# Designing a minibinder against HybE

Our target was the [NiFe]-hydrogenase assembly chaperone HybE from Thiotrichaceae.

Target sequence: MPNEPRVALLVDYFQRIAETQMRDVPILNPQLHVQAIDFQPLADQTWLGVLLTPWFMNLIWLTQVQEAFQLGESRDLQLDSGTYSLQLNYADGIGSFYSASLFSPVLQFTDQATAVLVGEQVLQQLLTPSHNSAAQTSAAKSAKLSRRDFLRGQFS

Starting binder: MSEEARRIRRRLLELARRLGMNGDLNRALYYALINPNDPEGREIFRLFRQLFRMGVSPEEIFREAQ

Here is the predicted structure of the unmutated complex.
């Protein structure tokens, strides 16, 4: 099966941070470890998945083209559930990618299996059409403006 | 939290706003960790470490700024 090599690089990158800069920091959940959750290709050959660490759970979007990093840049991701604004990031040795916060911090999760299940459920929900029947076209325009609130409301 | 901790948190909020993060300290911490060679990132992480050492709870640190 084809794999996206940047996924392993992200895991290694954040694992190193967990073992160095973030070691013994009080916002770490000691029951968790860095894990990539359900990274999968989209129709446009980009990749989408969830990255879990002991201090955050983020949606990660890996695009095909490397972009010059500009702080504050975002890009809309169109999914079956709606359109979401993700922030441009850069990590040395990996390149550019997009992310959105799902949970930060993650102290509420009692164990790894529970956190992973939540990440799996979030991703499944994002990839499934919305049940909002009111004016799909109008909802799509609104989603481009602020689907970030949807994510905060469901998982805060 | 102490007055010193409140001062440090206010400084973090100011730095986050200057970076276009609208006072979102979760984004500020993420930025600092993925940009370890950036002077602003290093200052942000230094201030977070000060709050952590002072025993300020994650709830108090990451509470939304009005």
């Amino acid at each position: 099966m084809p794999n996206e090599p940047r996924v392993a690089l992200l895991v290694d990158y954040f694992q190193r941070i967990a073992e160095t800069q973030m070691r013994d920091v009080p916002i770490l959940n000691p029951q968790l470890h860095v894990q990539a959750i359900d990274f999968q290709p989209l129709a446009d050959q980009t990749w989408l998945g969830v990255l879990l660490t002991p201090w955050f759970m983020n949606l990660i979007w890996l695009t095909q083209v490397q972009e010059a990093f500009q702080l504050g840049e975002s890009r809309d991701l169109q999914l079956d559930s709606g359109t979401y604004s993700l922030q441009l990031n850069y990590a040395d040795g990996i390149g550019s990618f997009y992310s959105a916060s799902l949970f930060s911090p993650v102290l509420q999760f009692t164990d790894q299996a529970t956190a992973v299940l939540v990440g799996e459920q979030v991703l499944q929900q994002l990839l499934t059409p919305s049940h909002n029947s009111a004016a799909q076209t109008s909802a799509a325009k609104s989603a481009k403006l602020s689907r970030r609130d949807f994510l905060r409301g469901q998982f805060s | 939290m102490s007055e010193e901790a409140r001062r440090i948190r206010r400084r973090l909020l100011e730095l986050a706003r200057r970076l276009g993060m609208n006072g979102d300290l979760n984004r500020a911490l993420y930025y600092a960790l993925i940009n370890p060679n950036d002077p602003e990132g290093r200052e942000i992480f230094r201030l977070f470490r000060q709050l952590f050492r002072m025993g300020v709870s994650p709830e108090e640190i990451f509470r939304e700024a009005q």

Nothing was tested at the bench: every structure and binding effect here is a model's prediction.

## 1. p.Arg27Glu/p.Leu33Lys

We began with the starting binder as the template, our running best. In its second helix, Arg27 hydrogen-bonded to target Gln87, and Leu33 nestled among target Ile17, Gln21, Met22 and Trp55.

Predicted binding was reduced, and the mutant could not be placed reliably. Burying a charge in that greasy patch was probably costly, although the charge reversal at 27 may also have mattered.

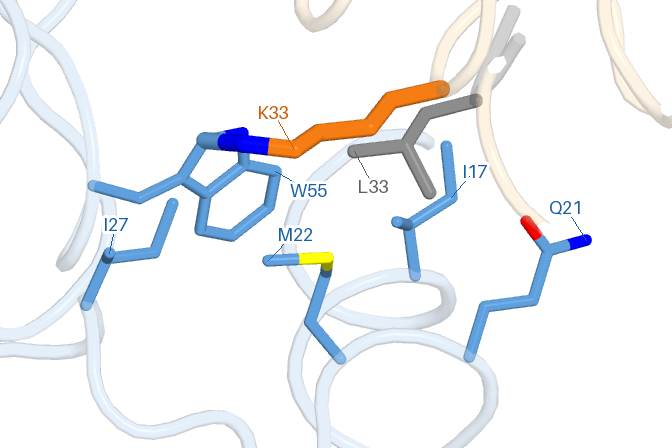
Binder p.Leu33Lys near target Ile17, Met22 and Trp55, with the old side chain gray, the new one orange and target residues blue. The close-ups each come from a single predicted structure, whose polar contacts are dashed; a bond that most other predictions lack is treated as absent in the text.

## 2. p.Tyr31Phe/p.Phe62His

Binder Tyr31, in helix 2, leaned on target Leu71, while Phe62, in helix 4, touched target Ile27.

This pair reduced predicted binding and left the docking uncertain. One mutation removed a hydroxyl and the other made a ring more polar, but we could not tell which mattered.

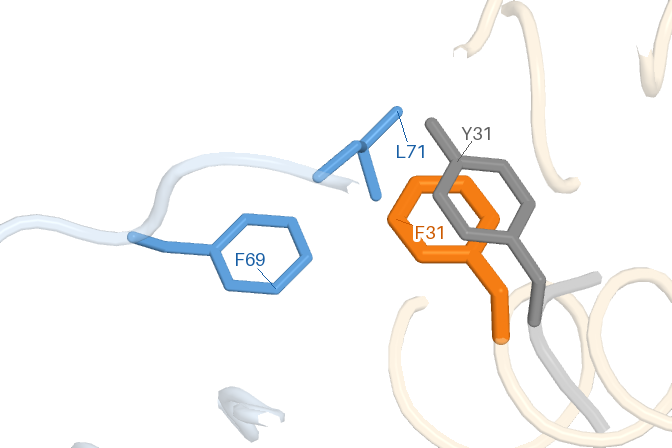
Binder p.Tyr31Phe beside target Phe69 and Leu71.

## 3. p.Asn26Glu/p.Ile34Leu/p.Asn35His

In helix 2, binder Asn26 hydrogen-bonded to target Ser104. Ile34 touched target Tyr13, Phe14 and Asn89, its backbone bonding to Tyr13. Loop residue Asn35 grazed target Tyr90.

Predicted binding improved greatly, and this mutant became the template. Glu26 formed a salt bridge with target Lys144, Leu34 reached target Phe97, and His35 met target Phe69. Better aromatic packing and the charge pair plausibly helped, though no mutation was isolated.

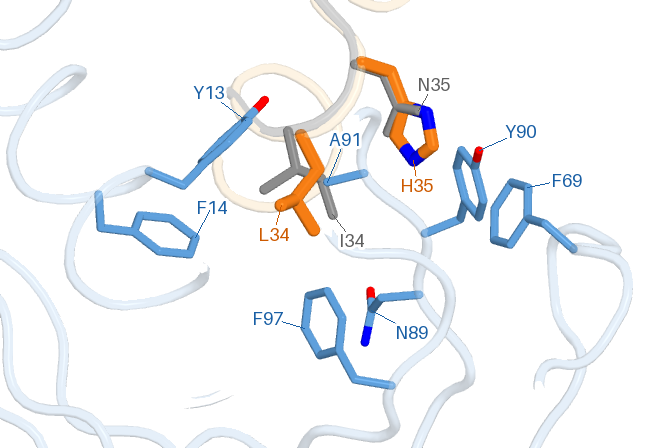
Binder p.Ile34Leu/p.Asn35His among target Tyr13, Phe14, Phe69 and Phe97.

## 4. p.Met21Leu/p.Leu34Met

Binder Met21, in a loop, brushed target Leu71. Leu34 sat against target Phe14, Asn89 and Phe97.

We saw sharply reduced predicted binding, with no dependable arrangement of the complex. Flexible methionine may have fitted the aromatic pocket less snugly, or the loop change may have interfered.

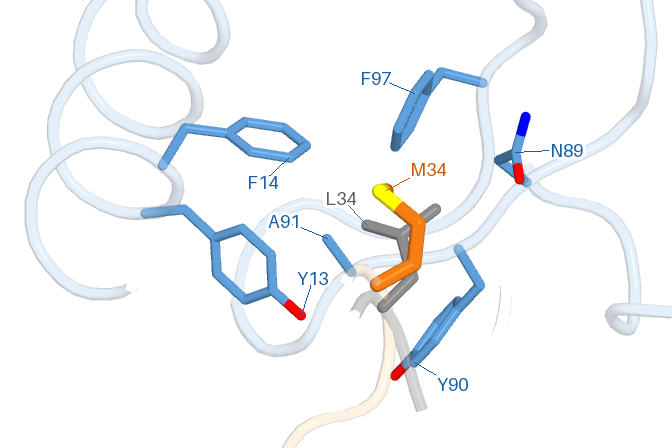
Binder p.Leu34Met near target Tyr13, Phe14 and Phe97.

## 5. p.Ala16Ser/p.Tyr30Met

Binder Ala16, in helix 1, had no lasting target contact. Tyr30, in helix 2, rested on target Phe14 and Phe56.

Predicted binding improved, so both mutations were carried forward. Ser16 made no stable contact, and Met30 kept both phenylalanines. Binder Glu26 gained a hydrogen bond to target Ser101, and His35 one to the backbone of target Tyr90. Perhaps the slimmer methionine let the helix settle differently.

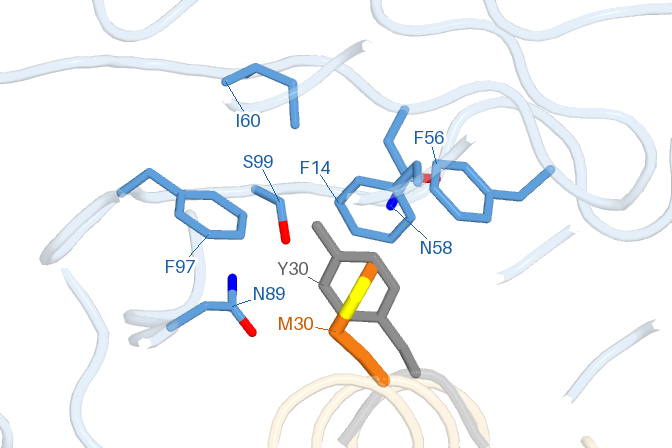
Binder p.Tyr30Met beside target Phe14 and Phe56.

## 6. p.Phe45Ser/p.Pro58Ile

Binder Phe45, in helix 3, covered target Gln21 and Met22. Pro58, in helix 4, touched target Ile27 and Pro105.

Here predicted binding was reduced. Ile58 kept both partners, but Ser45 lost its hold on the target, suggesting that serine was too small to replace the ring.

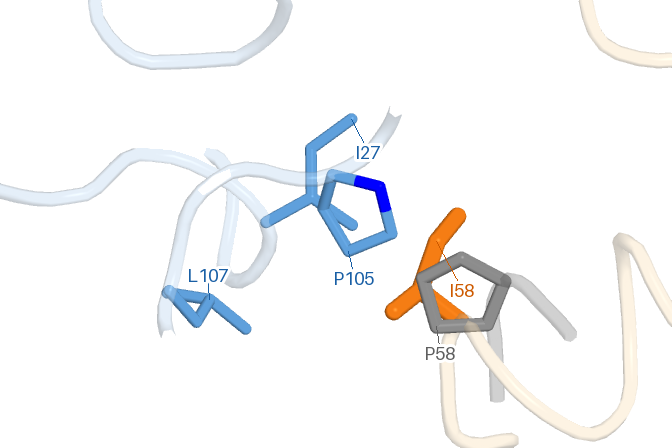
Binder p.Pro58Ile near target Ile27 and Pro105.

## 7. p.Leu19Ile/p.Phe45Leu/p.Phe52Tyr

Binder Leu19, in helix 1, contacted target Leu71. In helix 3, Phe45 met target Gln21 and Met22, and Phe52 lay along target Val25, Pro26 and Ile27.

Together, these conservative mutations reduced predicted binding. Tyr52 retained its neighbours, but Ile19 only skimmed Leu71 and Leu45 lost Met22. Thinner hydrophobic packing was a likely cause.

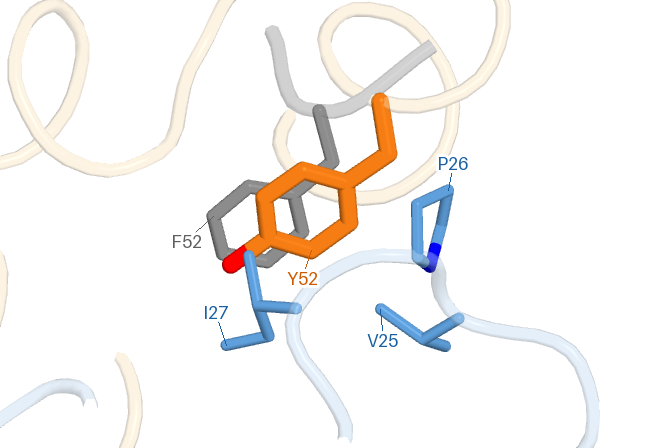
Binder p.Phe52Tyr along target Val25, Pro26 and Ile27.

## 8. p.Glu26Tyr/p.Leu34Val/p.Arg49Glu

Binder Glu26 bonded to target Ser101 and now paired with target Arg148. Leu34 touched target Tyr13, Phe14, Asn89 and Phe97, while Arg49, in helix 3, grazed target Gln21, Arg23 and Val25.

The reduction in predicted binding was large. Tyr26 lay on target Ser104 and Pro105 without glutamate's polar links, and Glu49 made no stable contact. Val34 touched only target Phe14 and Ala91, and seemed too short for the pocket.

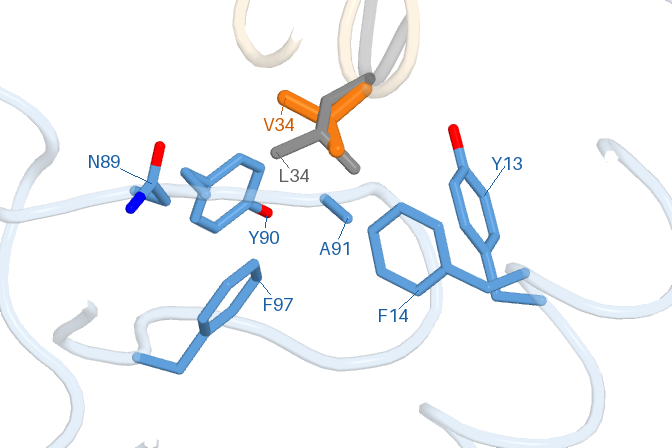
Binder p.Leu34Val near target Phe14, Ala91 and Phe97.

## 9. p.Gly20Thr/p.Pro36Phe/p.Arg49Gln

All three binder residues touched the target lightly: loop Gly20 at Gly72, loop Pro36 at Tyr13 and Gln21, and Arg49 around Arg23.

Predicted binding was reduced. Yet Thr20 and Gln49 bonded to the backbones of target Leu71 and Asp24, respectively, and Phe36 met target Gln21. Binder Leu33 traded target Gln21 and Met22 for Phe14 and Phe56, so the additions may have disturbed the central fit.

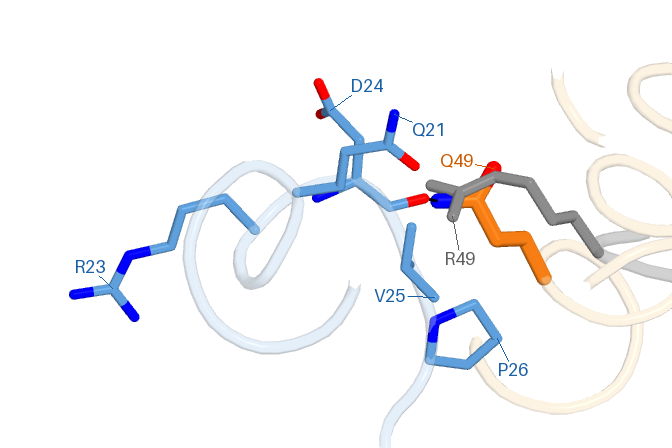
Binder p.Arg49Gln near target Asp24 and Pro26.

## 10. p.Glu26Tyr/p.Phe45Ser

Binder Glu26 engaged target Ser101, Ser104 and Arg148, and Phe45 lay over target Gln21 and Met22.

The mutant showed reduced predicted binding. Tyr26 bonded to the backbone of target Ser104 but could not form a salt bridge, and Ser45 again lost contact. Binder His35 also released target Tyr90. Any of these losses could have contributed.

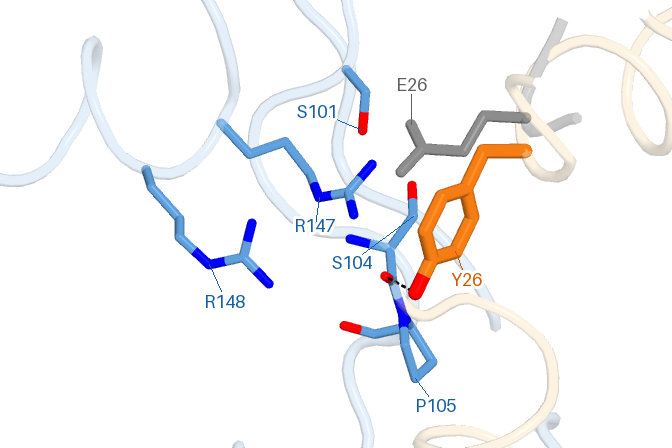
Binder p.Glu26Tyr near target Ser101, Ser104 and Arg148.

## 11. p.Ala32Ile/p.Leu34Val

Binder Ala32, in helix 2, brushed target Gln21, while Leu34 occupied the pocket by target Tyr13, Phe14 and Phe97.

Predicted binding was strongly reduced. The binder shifted, with Ile32 meeting target Met22 and Val34 again missing Phe97. This second result cast more suspicion on valine, though added bulk at 32 might have driven the shift.

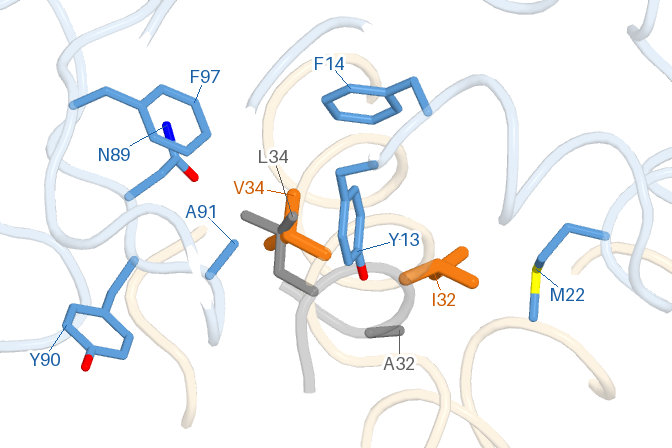
Binder p.Ala32Ile/p.Leu34Val near target Phe14, Met22 and Phe97.

## 12. p.Tyr31Met/p.His35Ile/p.Pro36Asp

Binder Tyr31 touched target Leu71, His35 packed against target Tyr90 and bonded to its backbone, and Pro36 skimmed target Tyr13 and Gln21.

A steep reduction in predicted binding followed, and no trustworthy complex emerged. Losing two aromatic rings, histidine's hydrogen-bonding ability and proline's stiffness may have been too much at once.

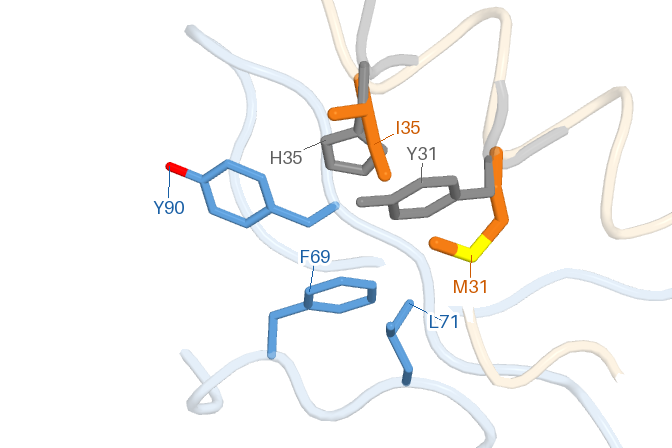
Binder p.Tyr31Met/p.His35Ile beside target Phe69, Leu71 and Tyr90.

## 13. p.Arg27Gln/p.Arg49Lys

Binder Arg27 bonded to the backbone of target Gly72 and rested on target Gln87. Arg49 had only glancing contacts.

Predicted binding was essentially unchanged, and we kept the template. Gln27 retained Gln87 but lost Gly72, while Lys49 had no steady partner. Neither arginine appeared indispensable.

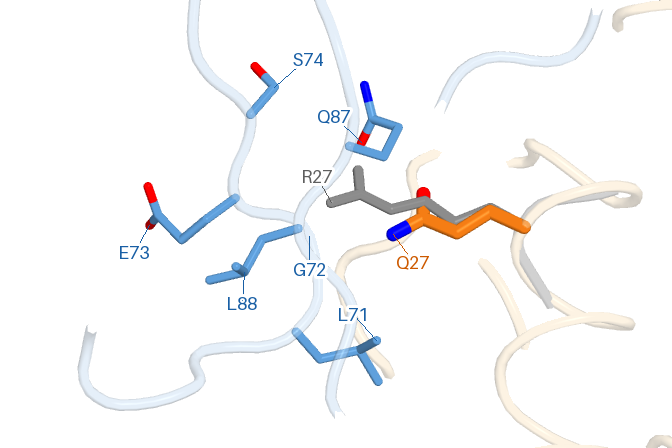
Binder p.Arg27Gln near target Gly72 and Gln87.

## 14. p.Arg27Asn/p.Phe52Asn

Binder Arg27 spanned target Gly72 and Gln87, and Phe52 covered target Val25, Pro26 and Ile27.

These mutations reduced predicted binding. Asn27 hydrogen-bonded to Gln87, but Asn52 retained only Pro26. Since glutamine had been tolerated at 27, the lost hydrophobic cover at 52 looked the likelier cause.

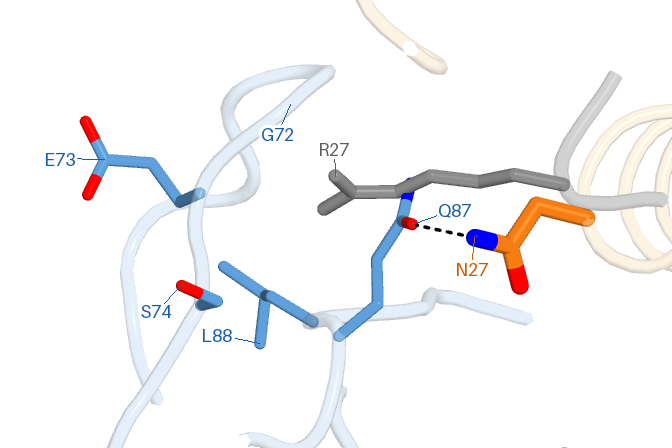
Binder p.Arg27Asn near target Gly72 and Gln87.

## 15. p.Gly20Gln/p.Phe62Tyr

Binder Gly20 lay just within reach of target Gly72, and Phe62 now only grazed target Ser104.

With this pair, predicted binding improved, giving us a new template. Gln20 settled against target Leu71, while Tyr62 stayed peripheral. Binder Asp24 and Glu26 gained hydrogen bonds to target Gln87 and Ser104, respectively, and His35 regained target Phe69. Glutamine's reach may have helped, but its effect was not separated from tyrosine's.

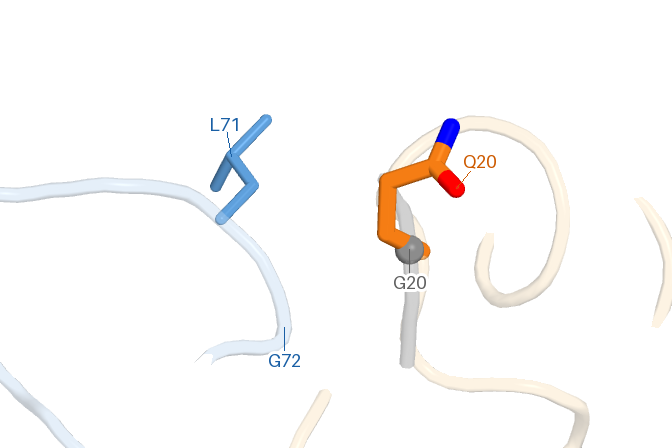
Binder p.Gly20Gln beside target Leu71 and Gly72.

## 16. p.Asp24Trp/p.Leu33Phe

Binder Asp24, in a loop, bonded to target Gln87. Leu33 sat among target Ile17, Gln21, Met22 and Trp55.

Predicted binding was greatly reduced. Phe33 reached target Phe14 and Phe56, but Trp24 gave up Gln87 and merely brushed target Lys144. Binder Glu26 lost both its hydrogen bonds to the target serines. Extra bulk probably upset this polar network.

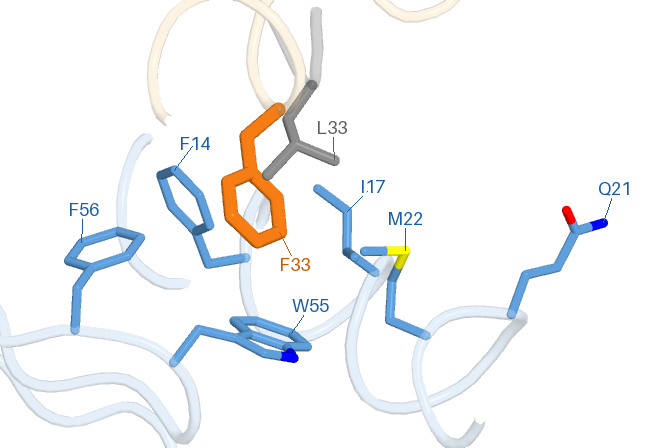
Binder p.Leu33Phe among target Phe14, Ile17, Met22, Trp55 and Phe56.

## What HybE asked of a binder

Mutant 15 was our best design, with a confidently modelled interface and predicted binding far improved over the start. It carried p.Ala16Ser/p.Gly20Gln/p.Asn26Glu/p.Tyr30Met/p.Ile34Leu/p.Asn35His/p.Phe62Tyr.

Final binder: MSEEARRIRRRLLELSRRLQMNGDLERALMYALLHPNDPEGREIFRLFRQLFRMGVSPEEIYREAQ

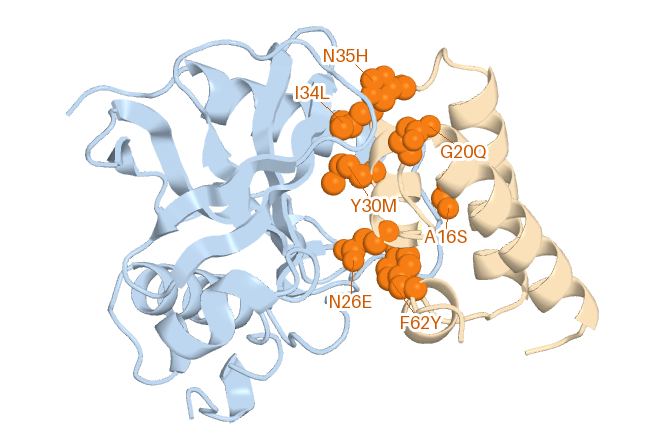
The final complex, with the target pale blue, the binder pale orange and side chains differing from the start as orange spheres.

Because mutations always came in groups, each preference remained an inference. The predictions favored medium-sized hydrophobic side chains on helix 2: binder Met30 against target Phe14 and Phe56, Leu33 against target Ile17, Met22 and Trp55, and Leu34 reaching target Phe97.

Around that core, they favored binder rings: Tyr31 and His35 by target Phe69, Leu71 and Tyr90, Phe45 over target Gln21 and Met22, and Phe52 along target Val25 to Ile27. At the edges, they favored binder Gln20 against target Leu71, Asp24 bonding to target Gln87, and Glu26 bonding to target Ser101 and Ser104. Binder position 27 accepted arginine or glutamine.

The predictions argued against lysine or phenylalanine at binder position 33, valine or methionine at 34, small polar residues at 45 or 52, and bulky aromatics at 24 or 26. Added contacts that came at the expense of the existing fit generally brought no predicted gain.